Designing a minibinder for a ComFB family protein

The target is a late competence development ComFB family protein from Bacillota.

Target sequence: MYKLNNIMEQMVLRAIDEVADEQQFCNCPRCRLDIAALALNKLPPRYAVTSRGEAYSRTDCLELQKNLDIISVIFEAIKIVQRKPRHGG

Starting binder: NEIEEEILREVRRRMDKEIESLSPEYAEEVKAILYEQAKKFYKALIEKGLSSSPSEAVLIIRILLKRIFRFIIKRLQ

All structures and mutation effects here are computed predictions, not measurements.

Q: In the starting binder, Gln37 grazes target Leu64, Leu59 rests on target Phe75, and Lys66 forms a salt bridge with target Glu22. What's the verdict on Q37L/L59Y/K66H?

A: Very unfavourable, with much weaker predicted binding and no reliable placement on the target. Histidine is mostly uncharged and probably cannot keep the salt bridge, though any of the mutations could be responsible. The starting binder remains the working design, the one each step builds on and is compared with.

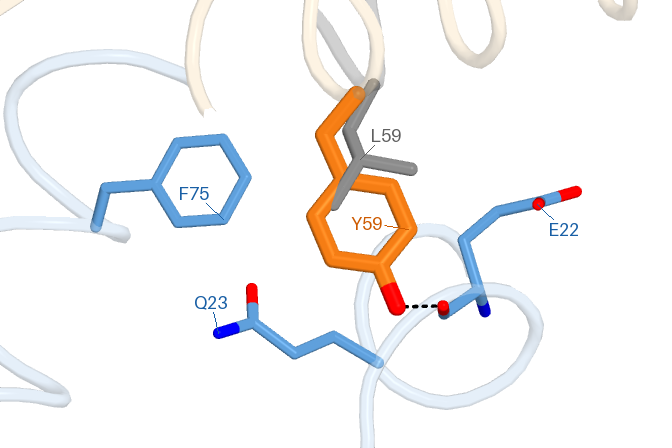
Binder L59Y near target Glu22, Gln23 and Phe75, with the old side chain gray, the new one orange and target residues blue. Throughout, dashed lines are the polar contacts of just the one model drawn; the discussion ignores those that don't recur across predictions.

Q: Binder Leu45 touches target Leu68, while binder Leu59 and Ile60 meet target Phe75, with Ile60 also reaching target Ile71. Would switching to L45M/L59N/I60V improve the design?

A: No, it is a predicted setback. Met45 and Val60 keep their partners, but Asn59 trades the aromatic ring for a hydrogen bond to target Gln23, and binder Ser52 loses its bond to target Lys79. Thinner hydrophobic cover over Phe75 may be the cost.

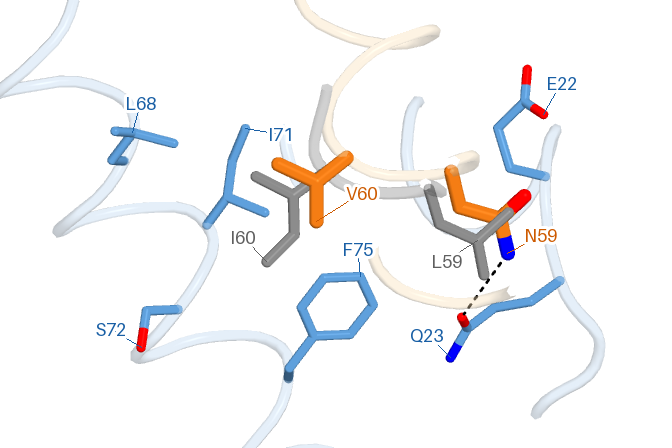
Binder I60V and L59N with target Glu22, Gln23, Leu68, Ile71, Ser72 and Phe75.

Q: Binder Arg62 pairs with target Glu22, and binder Phe71 touches target Cys61. Binder Ile63 nestles among target Glu18, Val19, Glu22, Ile71 and Phe75. Would R62A/I63L/F71I hurt the binder's grip?

A: Yes, it is expected to weaken binding. Leu63 keeps the same neighbours, but Ala62 loses contact and the binder's new Ile71 only brushes target Thr59 and Asp60. Lost contact area or leucine's different shape could explain it.

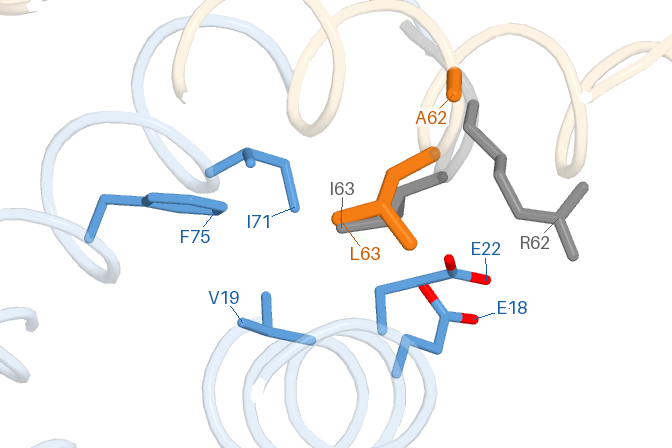
Binder I63L and R62A with target Glu18, Val19, Glu22, Ile71 and Phe75.

Q: Binder Glu56 lies against target Phe75, near Glu76, and pairs with Lys79. Binder Arg67 makes a salt bridge to target Glu18 and a hydrogen bond to target Asn67. Is E56K/R67N/F71A, which also trims the ring touching target Cys61, a stronger binder?

A: No, it is predicted to be far weaker, and the complex becomes uncertain. A likely cause is that both salt bridges are forfeited while a positive charge is placed near target Lys79.

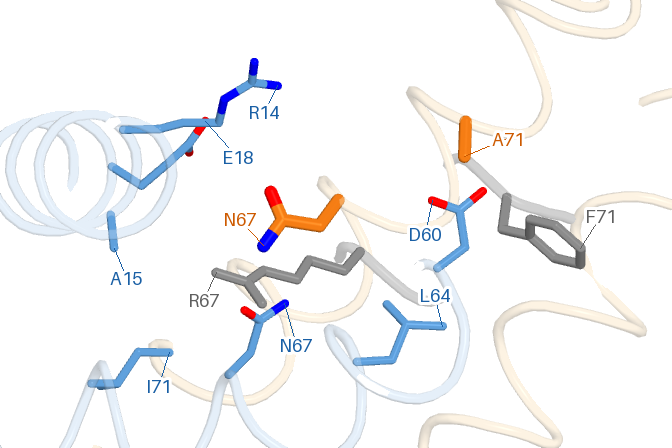
Binder R67N and F71A near target Arg14, Ala15, Glu18, Asp60, Leu64, Asn67 and Ile71.

Q: Is R62Y/I63L/F71Y, which alters the binder's contacts with target Glu22, the patch around Val19, and Cys61, expected to enhance or reduce affinity?

A: It is expected to reduce it. Tyr71 still meets target Cys61, and Tyr62 leans on target Glu22 without a salt bridge. Leu63 now reaches only target Val19 and Phe75, so a looser fit there may contribute.

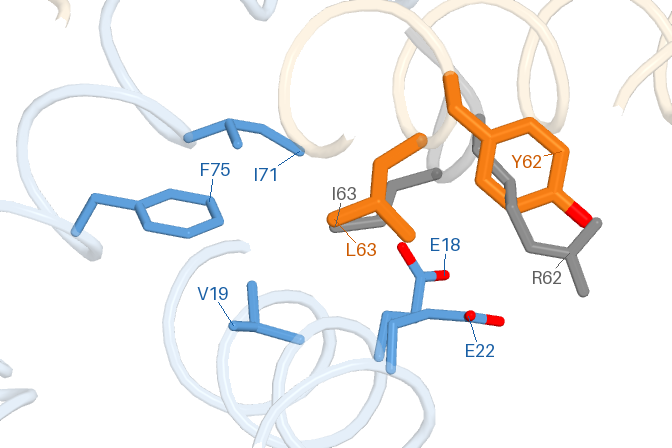
Binder I63L and R62Y with target Glu18, Val19, Glu22, Ile71 and Phe75.

Q: Binder Ala44 skims target Leu68, Ser52 hydrogen-bonds to target Lys79, and Arg62 pairs with target Glu22. What's the verdict on A44S/S52A/R62E?

A: Strongly unfavourable in the prediction, which finds no dependable binding position. Glu62 would face another negative charge and Ala52 has no hydroxyl to offer, so both are plausible causes.

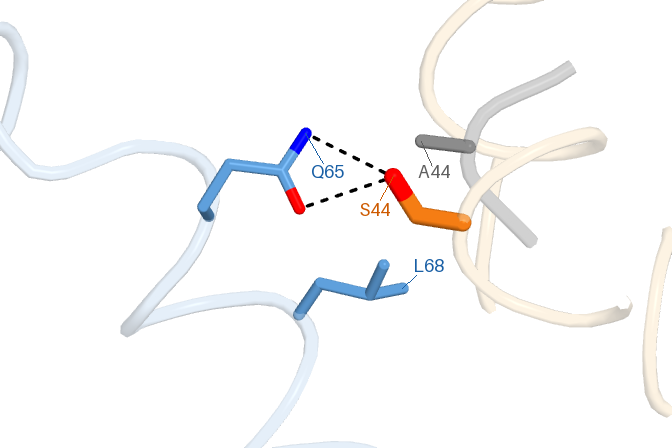
Binder A44S near target Gln65 and Leu68.

Q: Would adopting A44L/L59I/R67Q improve the design? It replaces the binder residues that skim target Leu68, rest on Phe75, and link Glu18 with Asn67.

A: No, predicted binding falls. Leu44 settles against target Leu68, and Ile59 reaches target Glu22 and Gln23 as well as Phe75. Gln67, however, keeps only a hydrogen bond to target Glu18, and losing the charge pair may outweigh the added packing.

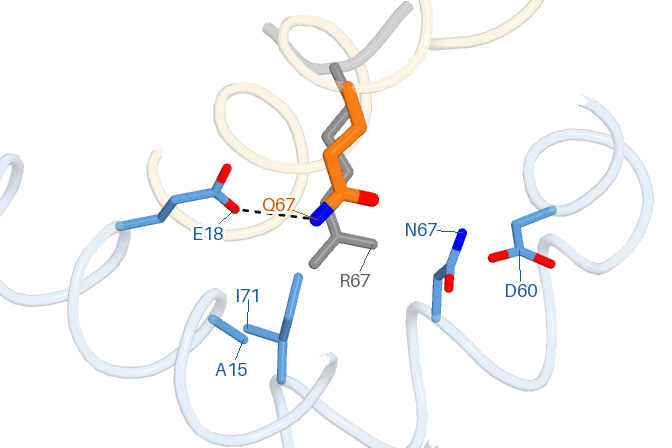
Binder R67Q with target Ala15, Glu18, Asp60, Asn67 and Ile71.

Q: Would R67E alone, at the binder's link to target Glu18 and Asn67, hurt its grip?

A: Yes, it is predicted to weaken binding severely, leaving no trustworthy arrangement of the two chains. This single mutation shows that the position matters, most likely because attraction to Glu18 turns into repulsion.

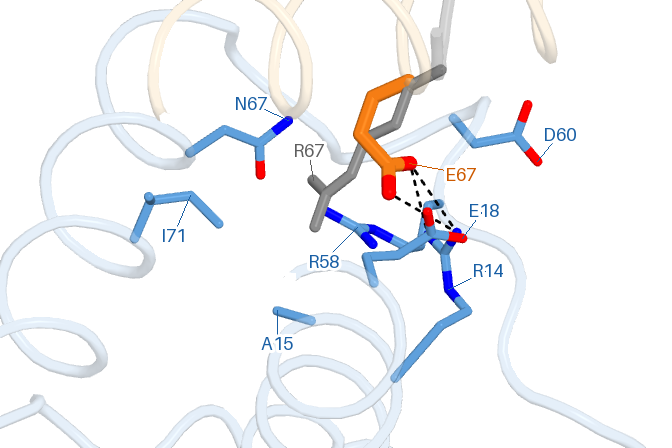
Binder R67E near target Arg14, Ala15, Glu18, Arg58, Asp60, Asn67 and Ile71.

Q: Binder Ile63 touches both the acidic Glu18 and Glu22 and the hydrophobic Val19, Ile71 and Phe75 of the target. Is I63K a stronger binder?

A: No, it is modelled as far weaker, with no convincing docked position. Despite the nearby acids, this site appears to need hydrophobic packing. Burying a lysine's charge there would be costly.

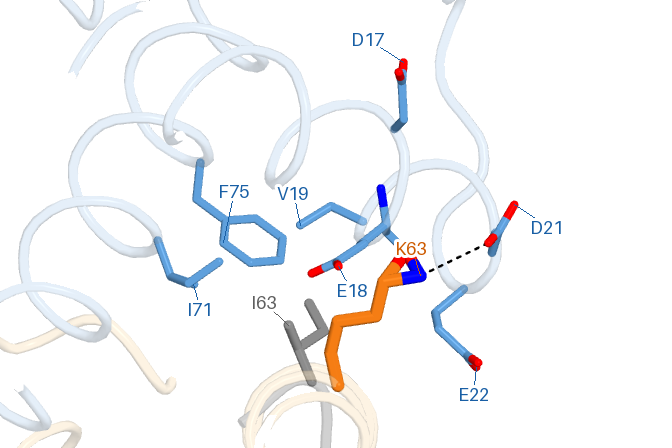
Binder I63K near target Asp17, Glu18, Val19, Asp21, Glu22, Ile71 and Phe75.

Q: Binder Ser55 and Ile68 have no lasting target contact, while Arg62 pairs with target Glu22. Is S55D/R62V/I68Q expected to enhance or reduce affinity?

A: It is expected to enhance it, and becomes the working design. Asp55 and Gln68 stay off the target, while Val62 lies against target Glu22, which gains a salt bridge from binder Arg14. Binder Ala44 now reaches target Leu64 and binder Lys48 reaches target Leu68, though some contacts, including the Ser52 hydrogen bond, lapse. Arg62 is evidently replaceable, but the gain cannot be assigned to one mutation.

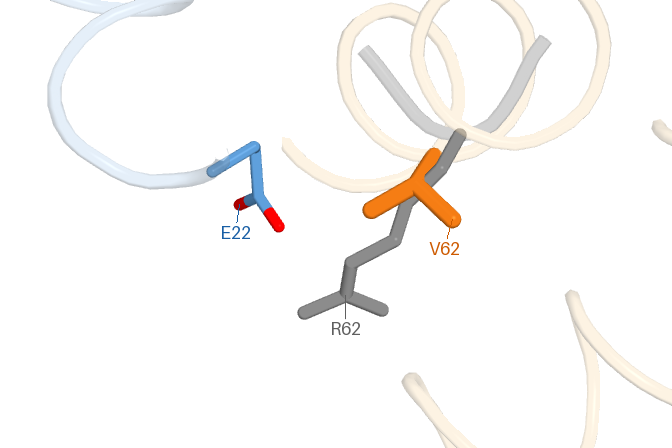
Binder R62V beside target Glu22.

Q: Binder Leu64 now touches target Ile71, while binder Ala32 and Phe69 make no steady contact. What's the verdict on A32P/L64Y/F69A?

A: Very unfavourable, with much weaker binding predicted. Tyr64 meets target Leu64 instead, and binder Ala44 and Lys48 lose contacts. Pro32 and Ala69 remain off the target, but a proline within a helix and the loss of a large hydrophobic side chain could unsettle the binder's fold.

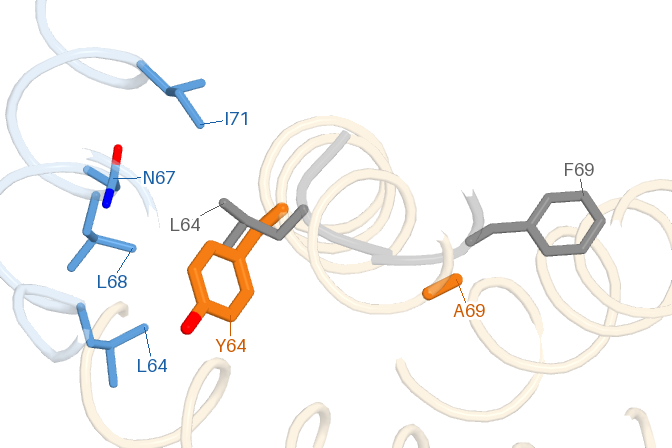
Binder L64Y and F69A, shown with target Leu64, Asn67, Leu68 and Ile71.

Q: Binder Ala44 touches target Leu64, while Lys39 and, by now, Phe71 have no regular target partner. Would moving to K39D/A44I/F71E improve the design?

A: Yes, it is a predicted improvement and is carried forward. Ile44 spans target Leu64, Gln65 and Leu68, while Asp39 and Glu71 stay clear. Binder Leu50 and Ser52 regain hydrogen bonds to target Ser72 and Lys79, although the binder's Arg14 salt bridge goes. Better filling at position 44 is a plausible reason, but it is not tested alone.

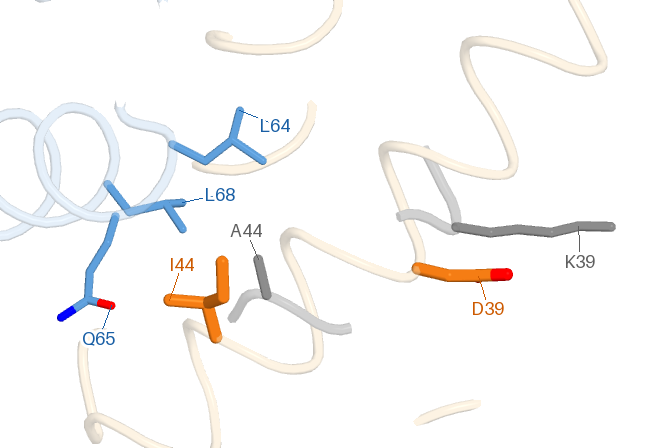
Binder A44I and K39D, shown with target Leu64, Gln65 and Leu68.

Q: Binder Phe41 covers target Leu64 and Leu68. Binder Ile60 meets target Ile71, Ser72 and Phe75, and binder Leu64 meets target Asn67, Leu68 and Ile71. Would F41R/I60L/L64F hurt the grip?

A: Yes, predicted binding drops sharply. Arg41 keeps only target Leu68, Leu60 keeps only target Ile71, and Phe64 loses contact. Binder Ile44 also slips off target Gln65 and Leu68. New polar contacts elsewhere apparently cannot make up for the disrupted hydrophobic centre.

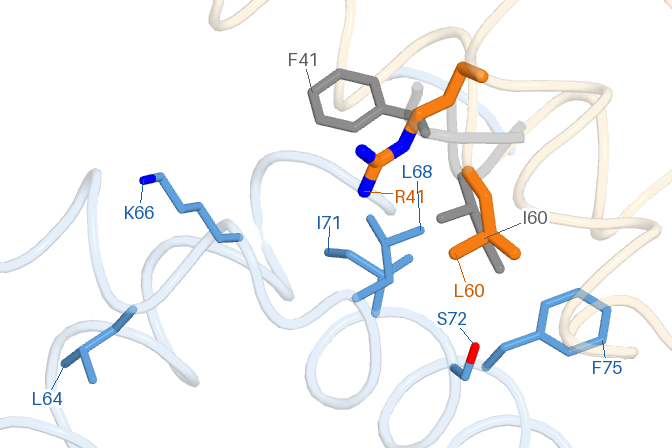
Binder I60L and F41R with target Leu64, Lys66, Leu68, Ile71, Ser72 and Phe75.

Q: Is F41A, which removes the binder's ring from target Leu64 and Leu68, a stronger binder?

A: Yes, it is predicted to be stronger and becomes the working design. Ala41 still touches target Leu68, and binder Leu64 shifts from target Ile71 to target Leu64. The smaller residue may relieve crowding, though the contacts alone do not establish why it helps.

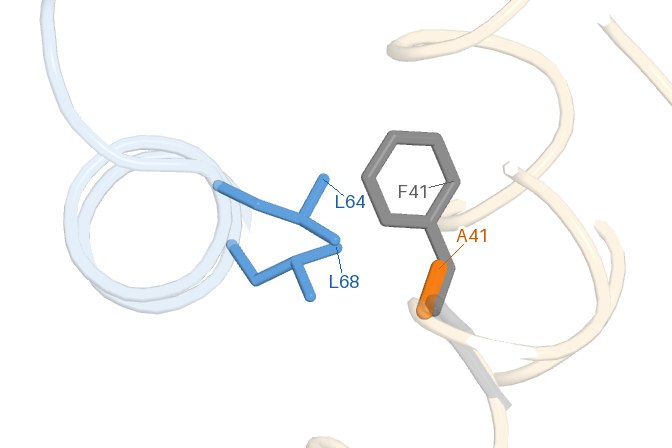
Binder F41A with target Leu64 and Leu68.

Q: Binder Ile44 spans target Leu64, Gln65 and Leu68, and binder Leu45 shares Leu68. Binder Arg67 bonds to target Glu18 and Asn67 while lying against target Arg14. Is I44V/L45F/R67V expected to enhance or reduce affinity?

A: It is expected to reduce it greatly. Phe45 keeps target Leu68, but Val44 loses target Leu64, and Val67 only grazes the arginine's bonding partners. Binder Leu50's backbone bond to target Ser72 also disappears. Losing Arg67 probably contributes, in line with its other replacements.

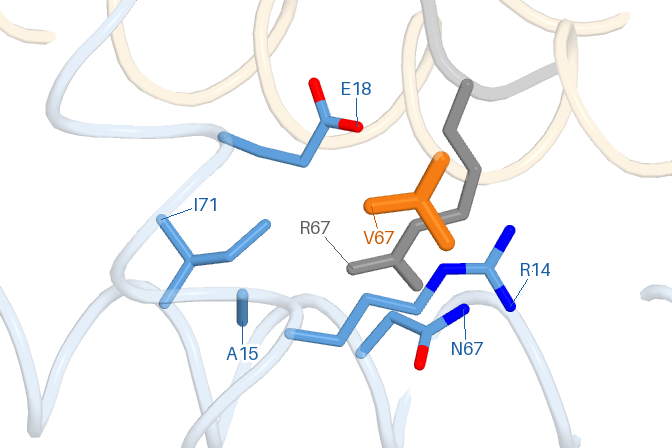
Binder R67V with target Arg14, Ala15, Glu18, Asn67 and Ile71.

Q: Binder Leu64 sits against target Leu64 and Leu68. What's the verdict on L64Y alone?

A: Neutral. Predicted binding is about the same, and the working design keeps its leucine. Tyr64 holds both contacts and adds target Asn67, so the ring seems to fit without benefit. This points toward A32P or F69A in the earlier step that included L64Y, although the surrounding residues have since changed.

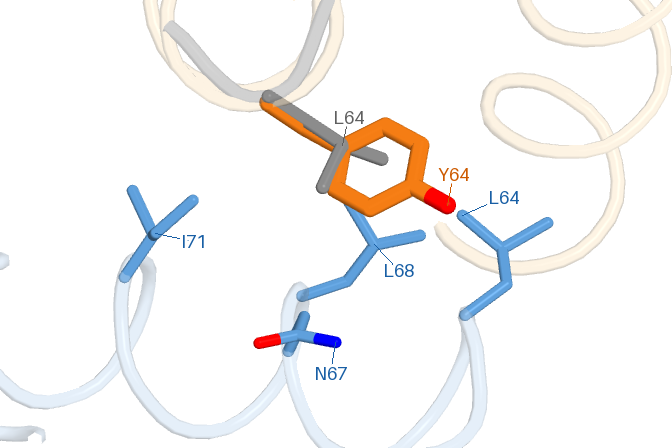
Binder L64Y with target Leu64, Asn67, Leu68 and Ile71.

Q: Binder Leu45 touches target Leu68, Ile63 fills the patch around target Val19 and Phe75, and Leu64 meets target Leu64 and Leu68. Would taking L45F/I63V/L64V improve the design?

A: No, it is a predicted setback. Phe45 only skims target Leu68 and Ser72, Val63 loses target Glu18 and Phe75, and Val64 shifts to target Asn67, Leu68 and Ile71. The hydrogen bonds from binder Leu50 and Ser52 vanish too, suggesting a poorer overall fit.

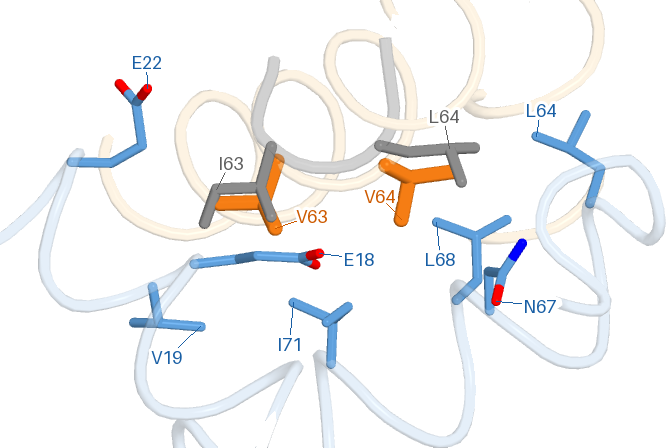
Binder I63V and L64V with target Glu18, Val19, Glu22, Leu64, Asn67, Leu68 and Ile71.

The best design overall carries K39D/F41A/A44I/S55D/R62V/I68Q/F71E. It is predicted to bind far better than the starting binder, with a confidently modelled interface.

Final binder: NEIEEEILREVRRRMDKEIESLSPEYAEEVKAILYEQADKAYKILIEKGLSSSPDEAVLIIVILLKRQFREIIKRLQ

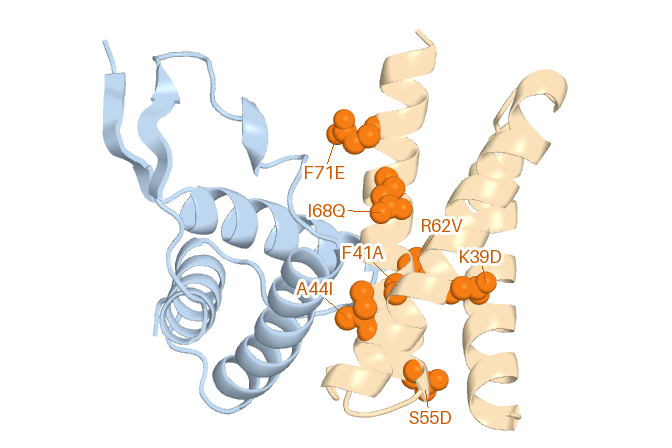
The final complex, with the target pale blue, the binder pale orange and side chains that differ from the start as orange spheres.

The predictions favour a closely fitted hydrophobic centre. Binder Leu59, Ile60 and Ile63 cover target Phe75 and its neighbours, with isoleucine the best supported choice at 63. Binder Ile44, Leu45, Leu50 and Leu64 gather around target Leu68. Alanine is preferred to phenylalanine at binder position 41, while position 64 accepts leucine or tyrosine.

Around this centre, the predictions favour complementary charges. Binder Arg67 and Arg70 pair with target Glu18, binder Lys66 with target Glu22, binder Lys48 with target Asp69, and binder Glu56 with target Lys79. The binder's loop adds hydrogen bonds from the Leu50 backbone to target Ser72 and from Ser52 to target Lys79.

The clearest things to avoid are lysine at binder position 63 and glutamate at 67, each damaging on its own in the predictions. Evidence from combined mutations also argues, less firmly, against other replacements of Arg67, reshaping Ile60 or Ile63, placing like charges opposite target Glu22 or Lys79, and putting proline inside a binder helix.